# Side-chain replacements in a nanobody against a phage-related protein

The target was a phage-related protein from Pseudomonadota.

Target sequence: MKRIEFRGTALVDLRDFPQSIKRDAGFQLDKVQNGLPPDDFKPMKTIGAGVVELRVRDESGAFRVVYVAKFESAIYLLHCFQKKTPKGRQA

Starting nanobody, numbered sequentially along the chain: DVQLVESGGGLVQAGGSLRLSCAASGFTFEYYNMYWGRQAPGKGREWVSGINLITGDTAYASSVKGRFTISRDNAKNTLYLQMNNLKPEDTALYYCARGLGLSFSGTFDYWGQGTQVTVSS

Predicted complex (target, then binder):
């Protein structure tokens, strides 16, 4: 399995996510470490070759983890954020 | 070089307490799940406790749950194990280990030489 490298503020931002989102993201990234695709993702070829957006959500919102996994030595987490919604989440 | 150096072991009477430390160097400590394991004389290695780098969640072997507490201080690159209500069966070499995966999969790539804990009756 590949190790994880965190770039910029990626780890700090990931740790600020809701607890359930952090657990789901960790589970999905563990799959990527073992060479499996996550359950919900989007290739981000316009950002760079091998860049992928992992998608996780719960009742608090939709969250994204951007990573690159094409390198043999490690998976690089580049950016973590919540998708903004101007109207907020409906109950 | 990755180094994990345990300390805080010793001889203690049953019912007593000890606090173990694991000083980490040669890598970015906060990027890894960290674990405590132990090995009693003549026995195999036993997983004891783990702490998750992202969530802060902790997990314990059933034999130590409620008595042992794992914690970490990322600013000091140090992992801790608080051991309370020690029993003779807790006698072992205690070692810390660096986890490779983001889950508690139990895949380790480095461990320390350990610190001896001896619990007398």
């Amino acid at each position: 399995m590949k190790r994880i490298e965190f770039r910029g503020t990626a780890l700090v931002d990931l740790r600020d996510f809701p607890q359930s989102i952090k657990r789901d993201a960790g589970f999905q990234l563990d799959k990527v470490q073992n060479g499996l695709p996550p359950d919900d993702f989007k290739p981000m070829k316009t950002i760079g070759a091998g860049v992928v957006e992992l998608r996780v959500r719960d009742e608090s919102g939709a969250f994204r983890v951007v990573y690159v996994a094409k390198f043999e030595s490690a998976i690089y987490l580049l950016h973590c954020f919540q998708k903004k919604t101007p109207k907020g989440r409906q109950a | 070089d990755v180094q994990l150096v345990e300390s805080g072991g010793g001889l203690v009477q049953a019912g007593g307490s000890l606090r173990l430390s694991c000083a980490a160097s040669g890598f970015t400590f906060e990027y890894y799940n960290m674990y405590w394991g132990r090995q009693a004389p003549g026995k195999g290695r036993e997983w004891v406790s783990g702490i998750n780098l992202i969530t802060g969640d902790t997990a314990y072997a059933s034999s130590v749950k409620g008595r042992f507490t794992i914690s970490r201080d990322n600013a000091k690159n140090t992992l801790y194990l608080q051991m309370n209500n020690l029993k003779p069966e807790d006698t072992a070499l205690y070692y810390c280990a660096r986890g490779l995966g983001l889950s508690f999969s139990g895949t380790f790539d480095y461990w320390g030489q350990g610190t001896q804990v001896t619990v007398s009756s």

All structures and binding effects described here were predicted by computation, and none was measured.

## Mutant 1: L102Y

The L102Y replacement seemed to hurt predicted binding. Leu102, in the binder's CDR3 loop, had rested against target Ile4 and Leu29, with a backbone hydrogen bond to Gln33. Tyrosine kept these contacts, reached target Phe6 and Gly26, and added a backbone hydrogen bond to Asp30. However, binder Leu100 lost its packing against target Arg3, as did binder Ser103 against target Asp30. The larger ring may have been accommodated at its neighbours' expense. The starting design was kept.

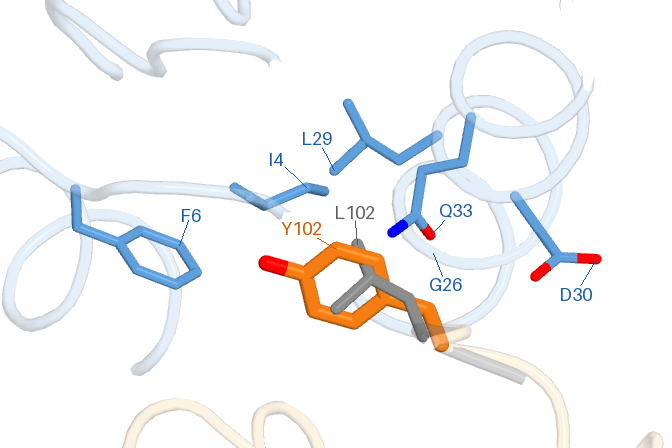
L102Y, with the old side chain in gray, the new one in orange, and target Ile4, Phe6, Gly26, Leu29, Asp30 and Gln33 in blue. The close-ups each come from a single predicted structure, whose polar contacts are dashed; only those that persist from model to model count as bonds in the text.

## Mutant 2: L53Y and L100W

Following L53Y and L100W, the target was predicted to be bound far less well than by the starting design. Binder Leu53 in CDR2 had lain against target Phe6, and binder Leu100 in CDR3 against target Met1 and Arg3. With both leucines enlarged to aromatic residues, the nanobody could not be placed reliably on the target. Crowding was a plausible cause, but neither replacement could be singled out, and both were dropped.

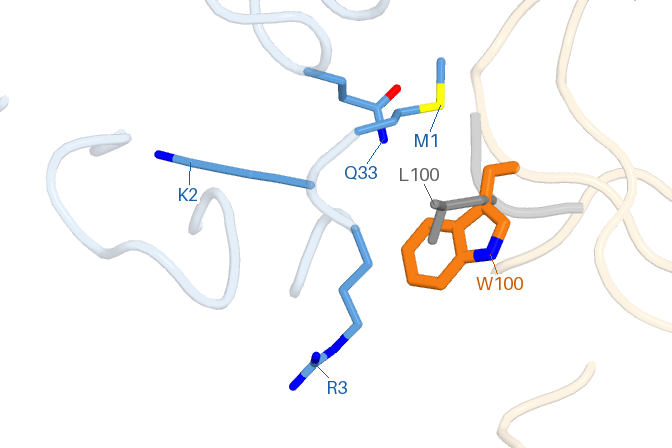
L100W, shown with target Met1, Lys2, Arg3 and Gln33.

## Mutant 3: T55S and F104Y

In the mutant carrying T55S and F104Y, computed binding was roughly preserved. In CDR2, serine retained the backbone hydrogen bond from binder Thr55 to target Gln19 but, lacking the methyl group, gave up the packing against Lys22 and Arg23. Position 104 in CDR3 made no lasting contact as either phenylalanine or tyrosine. Nearby, binder Leu102 gained a backbone hydrogen bond to target Asp30. With no net advantage, the pair was not carried forward.

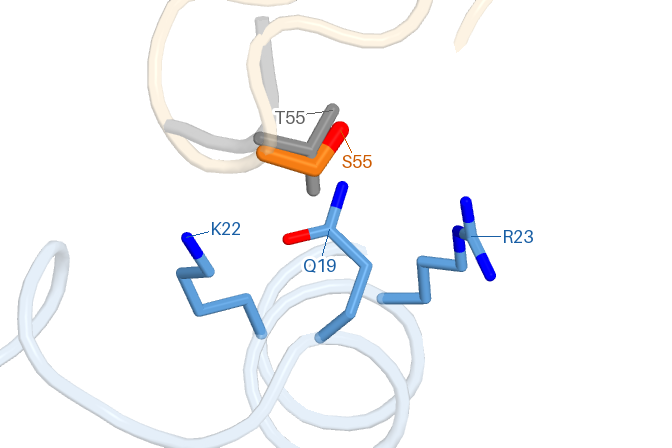
T55S, shown with target Gln19, Lys22 and Arg23.

## Mutant 4: S103M

The S103M replacement boosted predicted affinity for the target. Binder Ser103, in CDR3, had touched only target Asp30, to which it was hydrogen-bonded. Methionine gave up that bond and lay across Gly26, Phe27 and Asp30 of a target helix. Glycine leaves a helix surface open, and an adjacent phenylalanine offers a good partner for a flexible, sulfur-containing chain. Covering this nonpolar patch was probably worth more than the lost bond. The mutant became the best design so far.

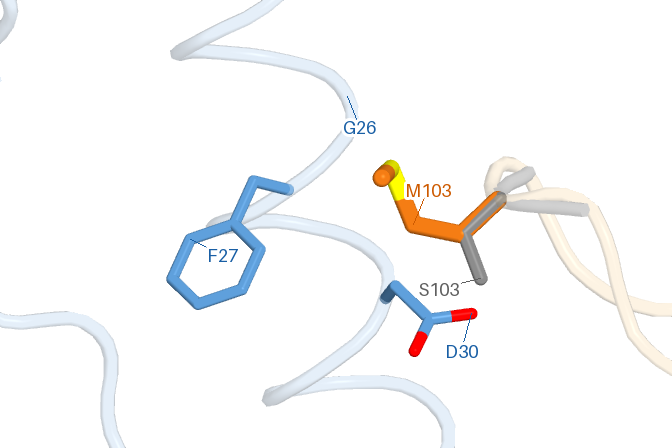
S103M, shown with target Gly26, Phe27 and Asp30.

## Mutant 5: L53F

With L53F in place, the binder was predicted to underperform the best design so far. Phenylalanine preserved this CDR2 position's packing against target Phe6 and its backbone hydrogen bond to Arg15, and also reached Leu11. Elsewhere, binder Thr107 lost touch with target Met1. These contacts did not clearly explain the decline, although the rigid ring may have altered how the nanobody sat. Leu53 was retained.

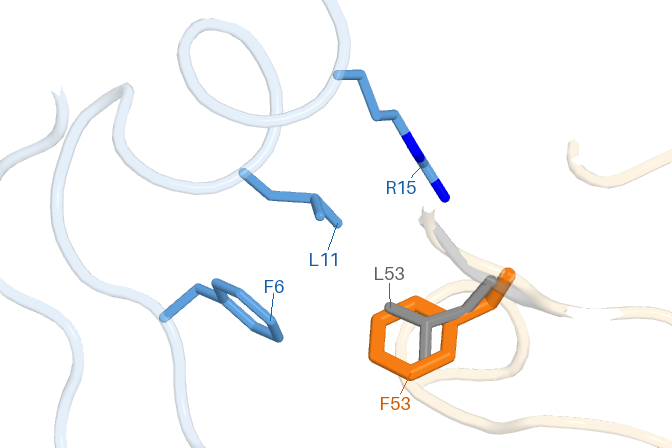
L53F, shown with target Phe6, Leu11 and Arg15.

## Mutant 6: L102D

Under L102D, modelled binding was far worse. In the best design so far, binder Leu102 lay against target Ile4, Gly26 and Leu29. Aspartate lost all of this packing and the backbone hydrogen bond to target Gln33, making only a backbone bond to Asp30. Binder Met103 also came away from target Phe27 and Asp30. A carboxylate is costly to strip of water, and was probably ill suited to a hydrophobic patch beside an acidic residue. The replacement was discarded.

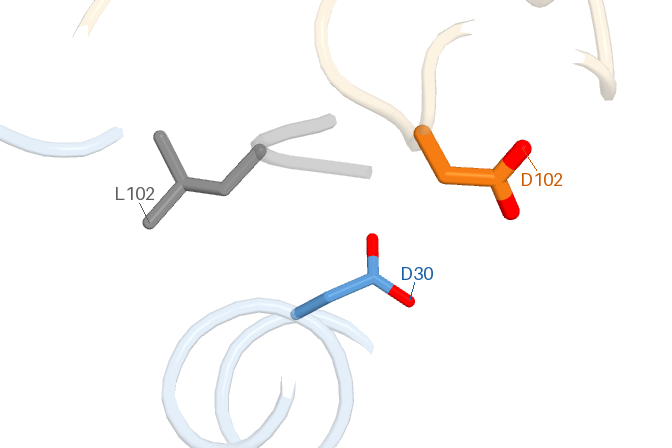
L102D, with the old binder laid onto the new pose and target Asp30 drawn.

## Mutant 7: T55Q and M103R

Together, T55Q and M103R appeared to hurt predicted binding severely. Binder Gln55 touched target Gln19 and Lys22, but lacked threonine's backbone hydrogen bond to Gln19 and its contact with Arg23. Binder Arg103 stayed against target Phe27 and Asp30 and formed a salt bridge with the latter, while losing Gly26. The new charge pair was evidently not enough to sustain the mutant, though the damage could not be assigned to either replacement. Neither was kept.

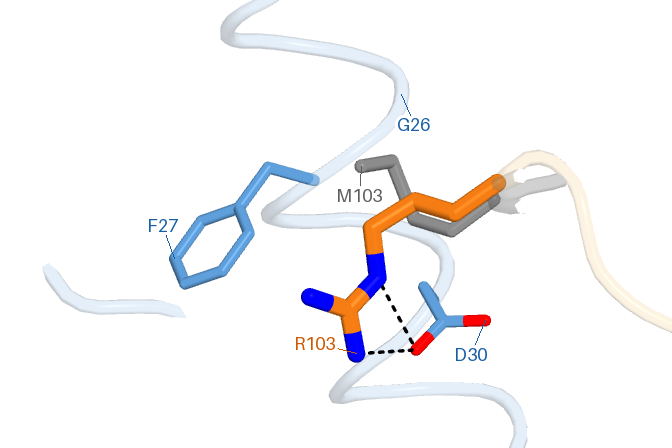
M103R, shown with target Gly26, Phe27 and Asp30.

## Mutant 8: E30D

After E30D, the target was expected to be bound about as well as by the best design so far. Binder Glu30, in CDR1, had formed a salt bridge and a backbone hydrogen bond with target Arg15 while leaning on Leu11. The shorter aspartate no longer reached Leu11 but preserved the links to Arg15, which suggested that these mattered more than the packing. Glu30 stayed.

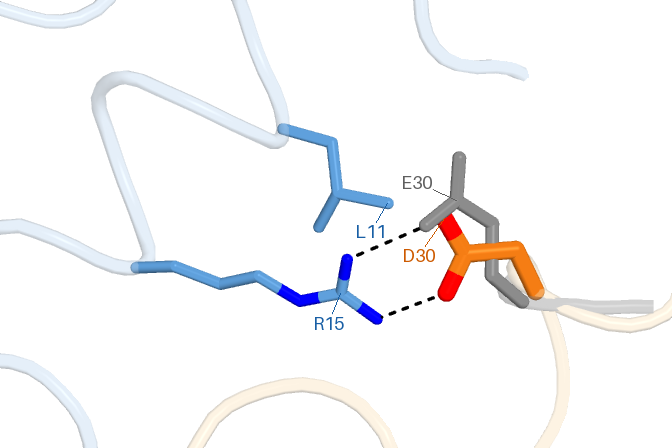
E30D, shown with target Leu11 and Arg15.

## Mutant 9: Y31W and M103W

In the mutant combining Y31W and M103W, predicted binding was essentially maintained. Binder Tyr31, in CDR1, had packed against target Phe6 and Leu11 and hydrogen-bonded to the Phe6 backbone. Tryptophan lay against Glu5 and Phe6 without that bond. Binder Trp103 kept target Phe27 and Asp30 but lost Gly26. Both it and binder Leu102 gained backbone hydrogen bonds to target Asp30, while binder Thr107 left target Met1. The large rings were tolerated together, although opposing effects might have cancelled, and neither was adopted.

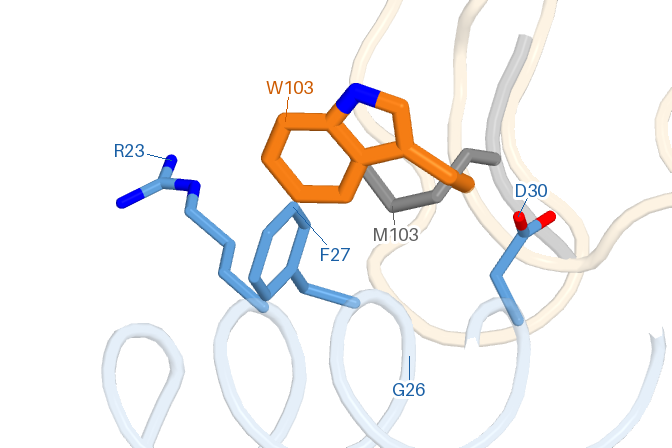
M103W, shown with target Arg23, Gly26, Phe27 and Asp30.

## Mutant 10: Y31P and L102V

The Y31P and L102V replacements severely compromised computed affinity. No dependable arrangement of the complex emerged, so the new contacts were unknown. Proline removed the binder ring that had met target Phe6 and Leu11, and valine shortened the side chain that had reached target Ile4, Gly26 and Leu29. This mutant alone could not show which mattered more. Both replacements were set aside.

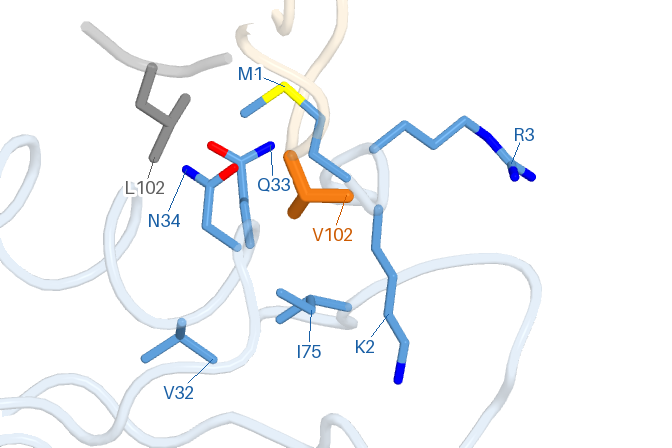
L102V, with the mutant laid onto the earlier design's pose and target Met1, Lys2, Arg3, Val32, Gln33, Asn34 and Ile75 drawn.

## Mutant 11: E30Y

With E30Y in place, the binder fell far short of the best design so far in predicted binding. Tyrosine still touched target Leu11, but glutamate's salt bridge and backbone hydrogen bond to target Arg15 were gone. This was the converse of E30D, and it pointed to the pairing with arginine as the main contribution of this position. Glu30 was retained.

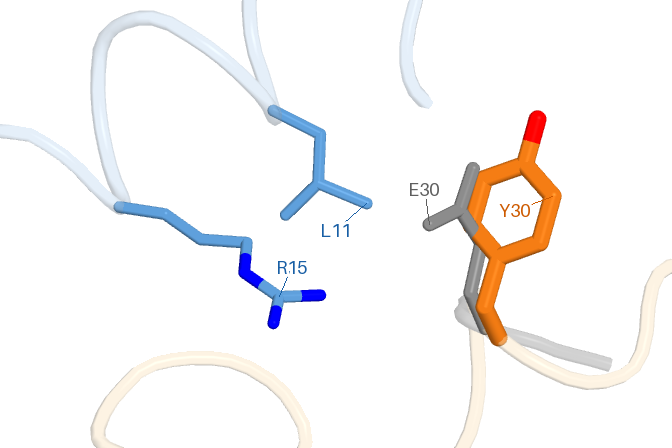
E30Y, shown with target Leu11 and Arg15.

## Mutant 12: L102F and T107S

Under L102F and T107S, binding was computed to be worse. Binder Phe102 kept leucine's contacts and added packing against target Gln33 and Leu77. Further along CDR3, Ser107 lacked threonine's contact with target Met1. The two effects could not be separated, but as with L102Y, an aromatic residue at position 102 touched more of the target without yielding a better design. The pair was dropped.

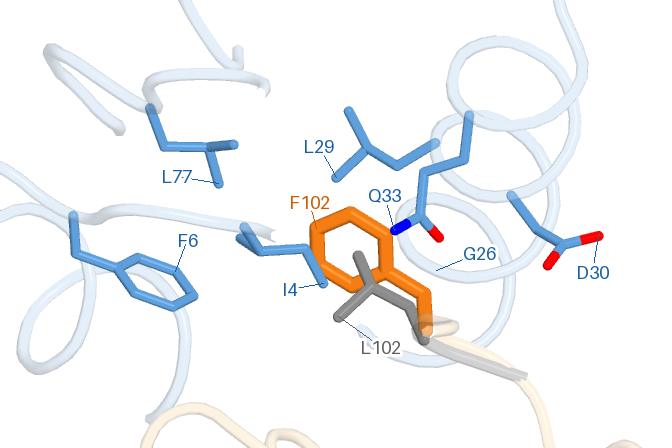
L102F, shown with target Ile4, Phe6, Gly26, Leu29, Asp30, Gln33 and Leu77.

## Mutant 13: E30L

The E30L replacement seemed to do great harm to predicted binding. Like tyrosine, leucine at this CDR1 position kept target Leu11 and lost the links to Arg15. Because leucine is close to glutamate in size, the missing negative charge was a likelier explanation for both results than excess bulk. Glu30 again stayed.

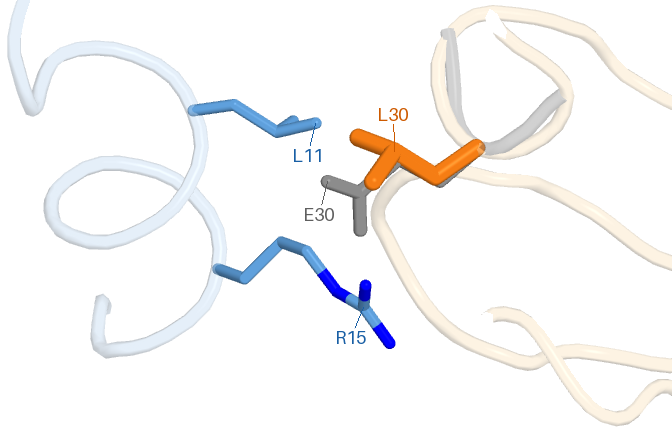
E30L, shown with target Leu11 and Arg15.

## Mutant 14: Y31P

Following Y31P alone, the target was predicted to be bound far more weakly than by the best design so far. Once more the nanobody found no reliable placement. Proline could not supply tyrosine's broad surface against target Phe6 and Leu11, and its constrained backbone may also have distorted CDR1. This replacement was sufficient to account for the result of mutant 10, leaving the effect of L102V unknown. It was not kept.

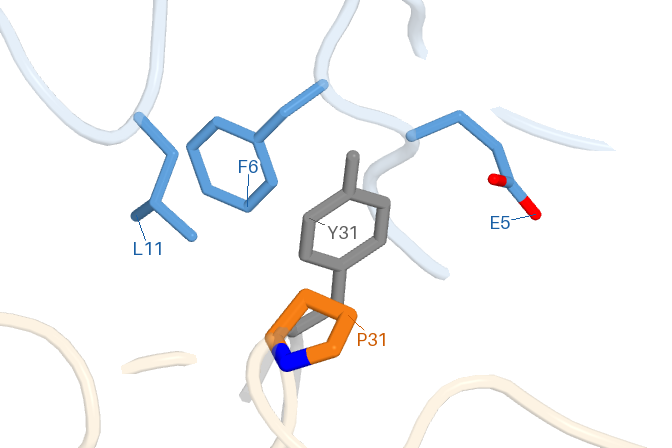
Y31P, shown with target Glu5, Phe6 and Leu11.

## Mutant 15: D57S

In mutant D57S, modelled binding was diminished. Binder Asp57, in CDR2, had formed a hydrogen bond with target Gln19 and a salt bridge with Arg23. The short, neutral serine only grazed Gln19 and made neither interaction. Here too, an acidic binder residue appeared to be valuable opposite a target arginine, and Asp57 was retained.

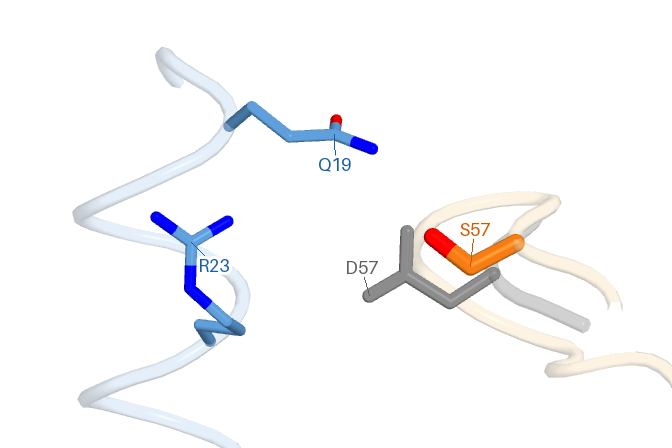
D57S, shown with target Gln19 and Arg23.

## Mutant 16: Y32F and G101I

The Y32F and G101I replacements sharply reduced predicted affinity. Binder Tyr32 in CDR1 had only brushed target Arg3, and binder Gly101 in CDR3 had made glancing contact with target Met1, Asp30 and Gln33. Phenylalanine now settled against Arg3 and isoleucine against Met1 and Asp30, while binder Thr107 lost target Met1. The contacts did not explain so large a decline. A branched residue may have strained CDR3, or the tyrosine hydroxyl may have mattered. Both replacements were discarded.

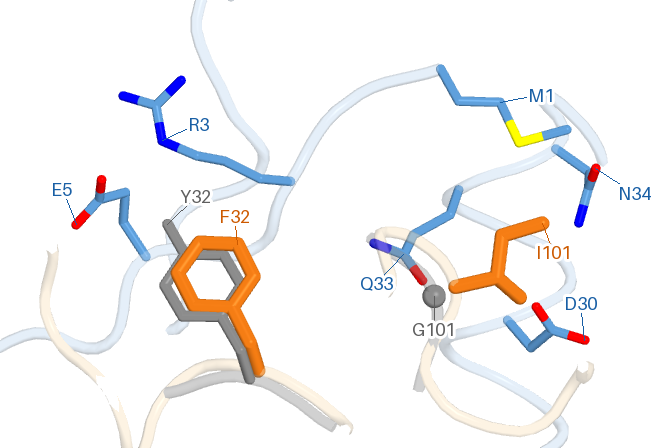
G101I and Y32F, shown with target Met1, Arg3, Glu5, Asp30, Gln33 and Asn34.

## Mutant 17: G101N

With G101N in place, the binder roughly matched the best design so far in computed binding. Where glycine had scarcely met the target, asparagine rested on target Met1 and hydrogen-bonded to Asp30. Binder Thr107 again lost its contact with target Met1. Position 101 could therefore accept a side chain, although the new bond perhaps only repaid the cost of removing water from the polar groups. Gly101 remained.

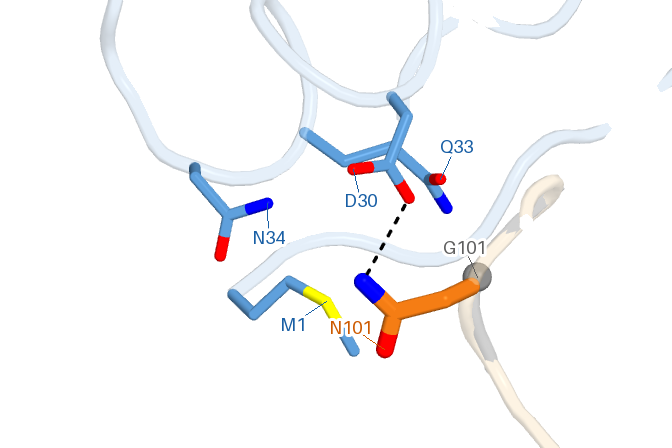
G101N, shown with target Met1, Asp30, Gln33 and Asn34.

## Mutant 18: T107N

Under T107N, predicted binding was better. Binder Thr107 had lain against target Met1, whereas asparagine made no persistent target contact. Meanwhile, binder Leu102 gained a backbone hydrogen bond to target Asp30. An indirect effect on the shape of CDR3 was possible, but that bond had also appeared in mutants that did not improve, so the contacts did not fully explain the gain. The mutant, carrying S103M and T107N, became the best design so far.

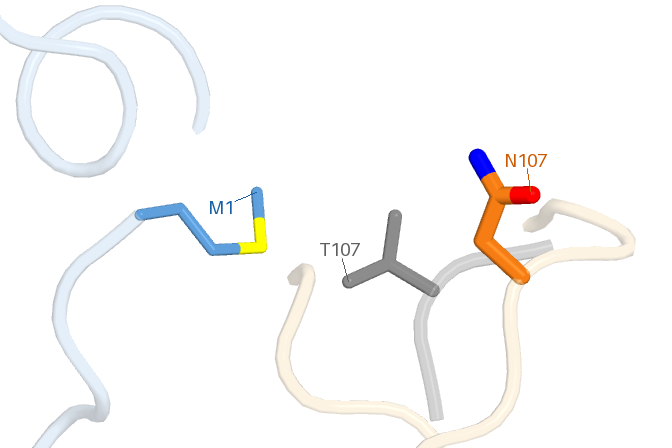
T107N, shown with target Met1.

## Mutant 19: Y31F and T55S

Together, Y31F and T55S seemed to help predicted binding. Binder Phe31 lost tyrosine's hydrogen bond to the backbone of target Phe6, but stayed against Phe6 and Leu11 and also met Glu5. Binder Ser55 kept the backbone hydrogen bond to target Gln19 and released Lys22 and Arg23. Since T55S had earlier been part of a neutral pair, a better-seated ring at position 31 was a possible explanation, but neither replacement was tested alone. Both were carried forward.

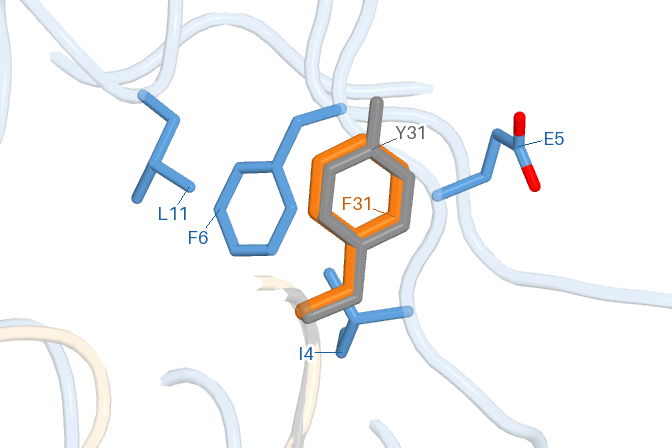
Y31F, shown with target Ile4, Glu5, Phe6 and Leu11.

## The final design: Y31F, T55S, S103M and T107N

The last mutant was the best design overall. It was predicted to bind far better than the starting nanobody, and its interface was modelled with confidence.

Final sequence: DVQLVESGGGLVQAGGSLRLSCAASGFTFEFYNMYWGRQAPGKGREWVSGINLISGDTAYASSVKGRFTISRDNAKNTLYLQMNNLKPEDTALYYCARGLGLMFSGNFDYWGQGTQVTVSS

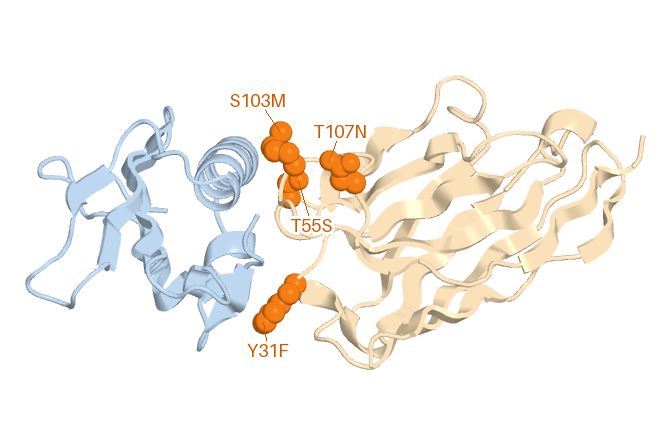
The whole final complex, with the target in pale blue, the binder in pale orange, and the side chains changed by Y31F, T55S, S103M and T107N as orange spheres.

## What the target wants from a binder

The predictions favored acidic residues opposite the target's helical arginines: glutamate or aspartate at binder position 30 for Arg15, and aspartate at 57 for Arg23. They also favored an aromatic ring at binder position 31 against target Phe6, where a hydroxyl was dispensable. In CDR2, leucine was preferred at 53, and serine or threonine at 55 maintained the backbone bond to target Gln19. Binder Ile54, against target Leu14 and Lys22, was never varied.

In CDR3, the favored arrangement placed Leu100 against target Met1, Leu102 on the patch formed by target Ile4, Gly26 and Leu29, and methionine rather than serine at 103 beside target Phe27. Backbone hydrogen bonds tied this loop to target Asp30 and Gln33. Asparagine was preferred to threonine at binder position 107 despite having no steady contact.

The predictions argued against removing the binder's charge at 30 or 57, placing proline at 31 or aspartate at 102, and enlarging the leucines at 53 and 102 into aromatic residues. Matching the charge and shape of each patch appeared to matter more than touching more of the target.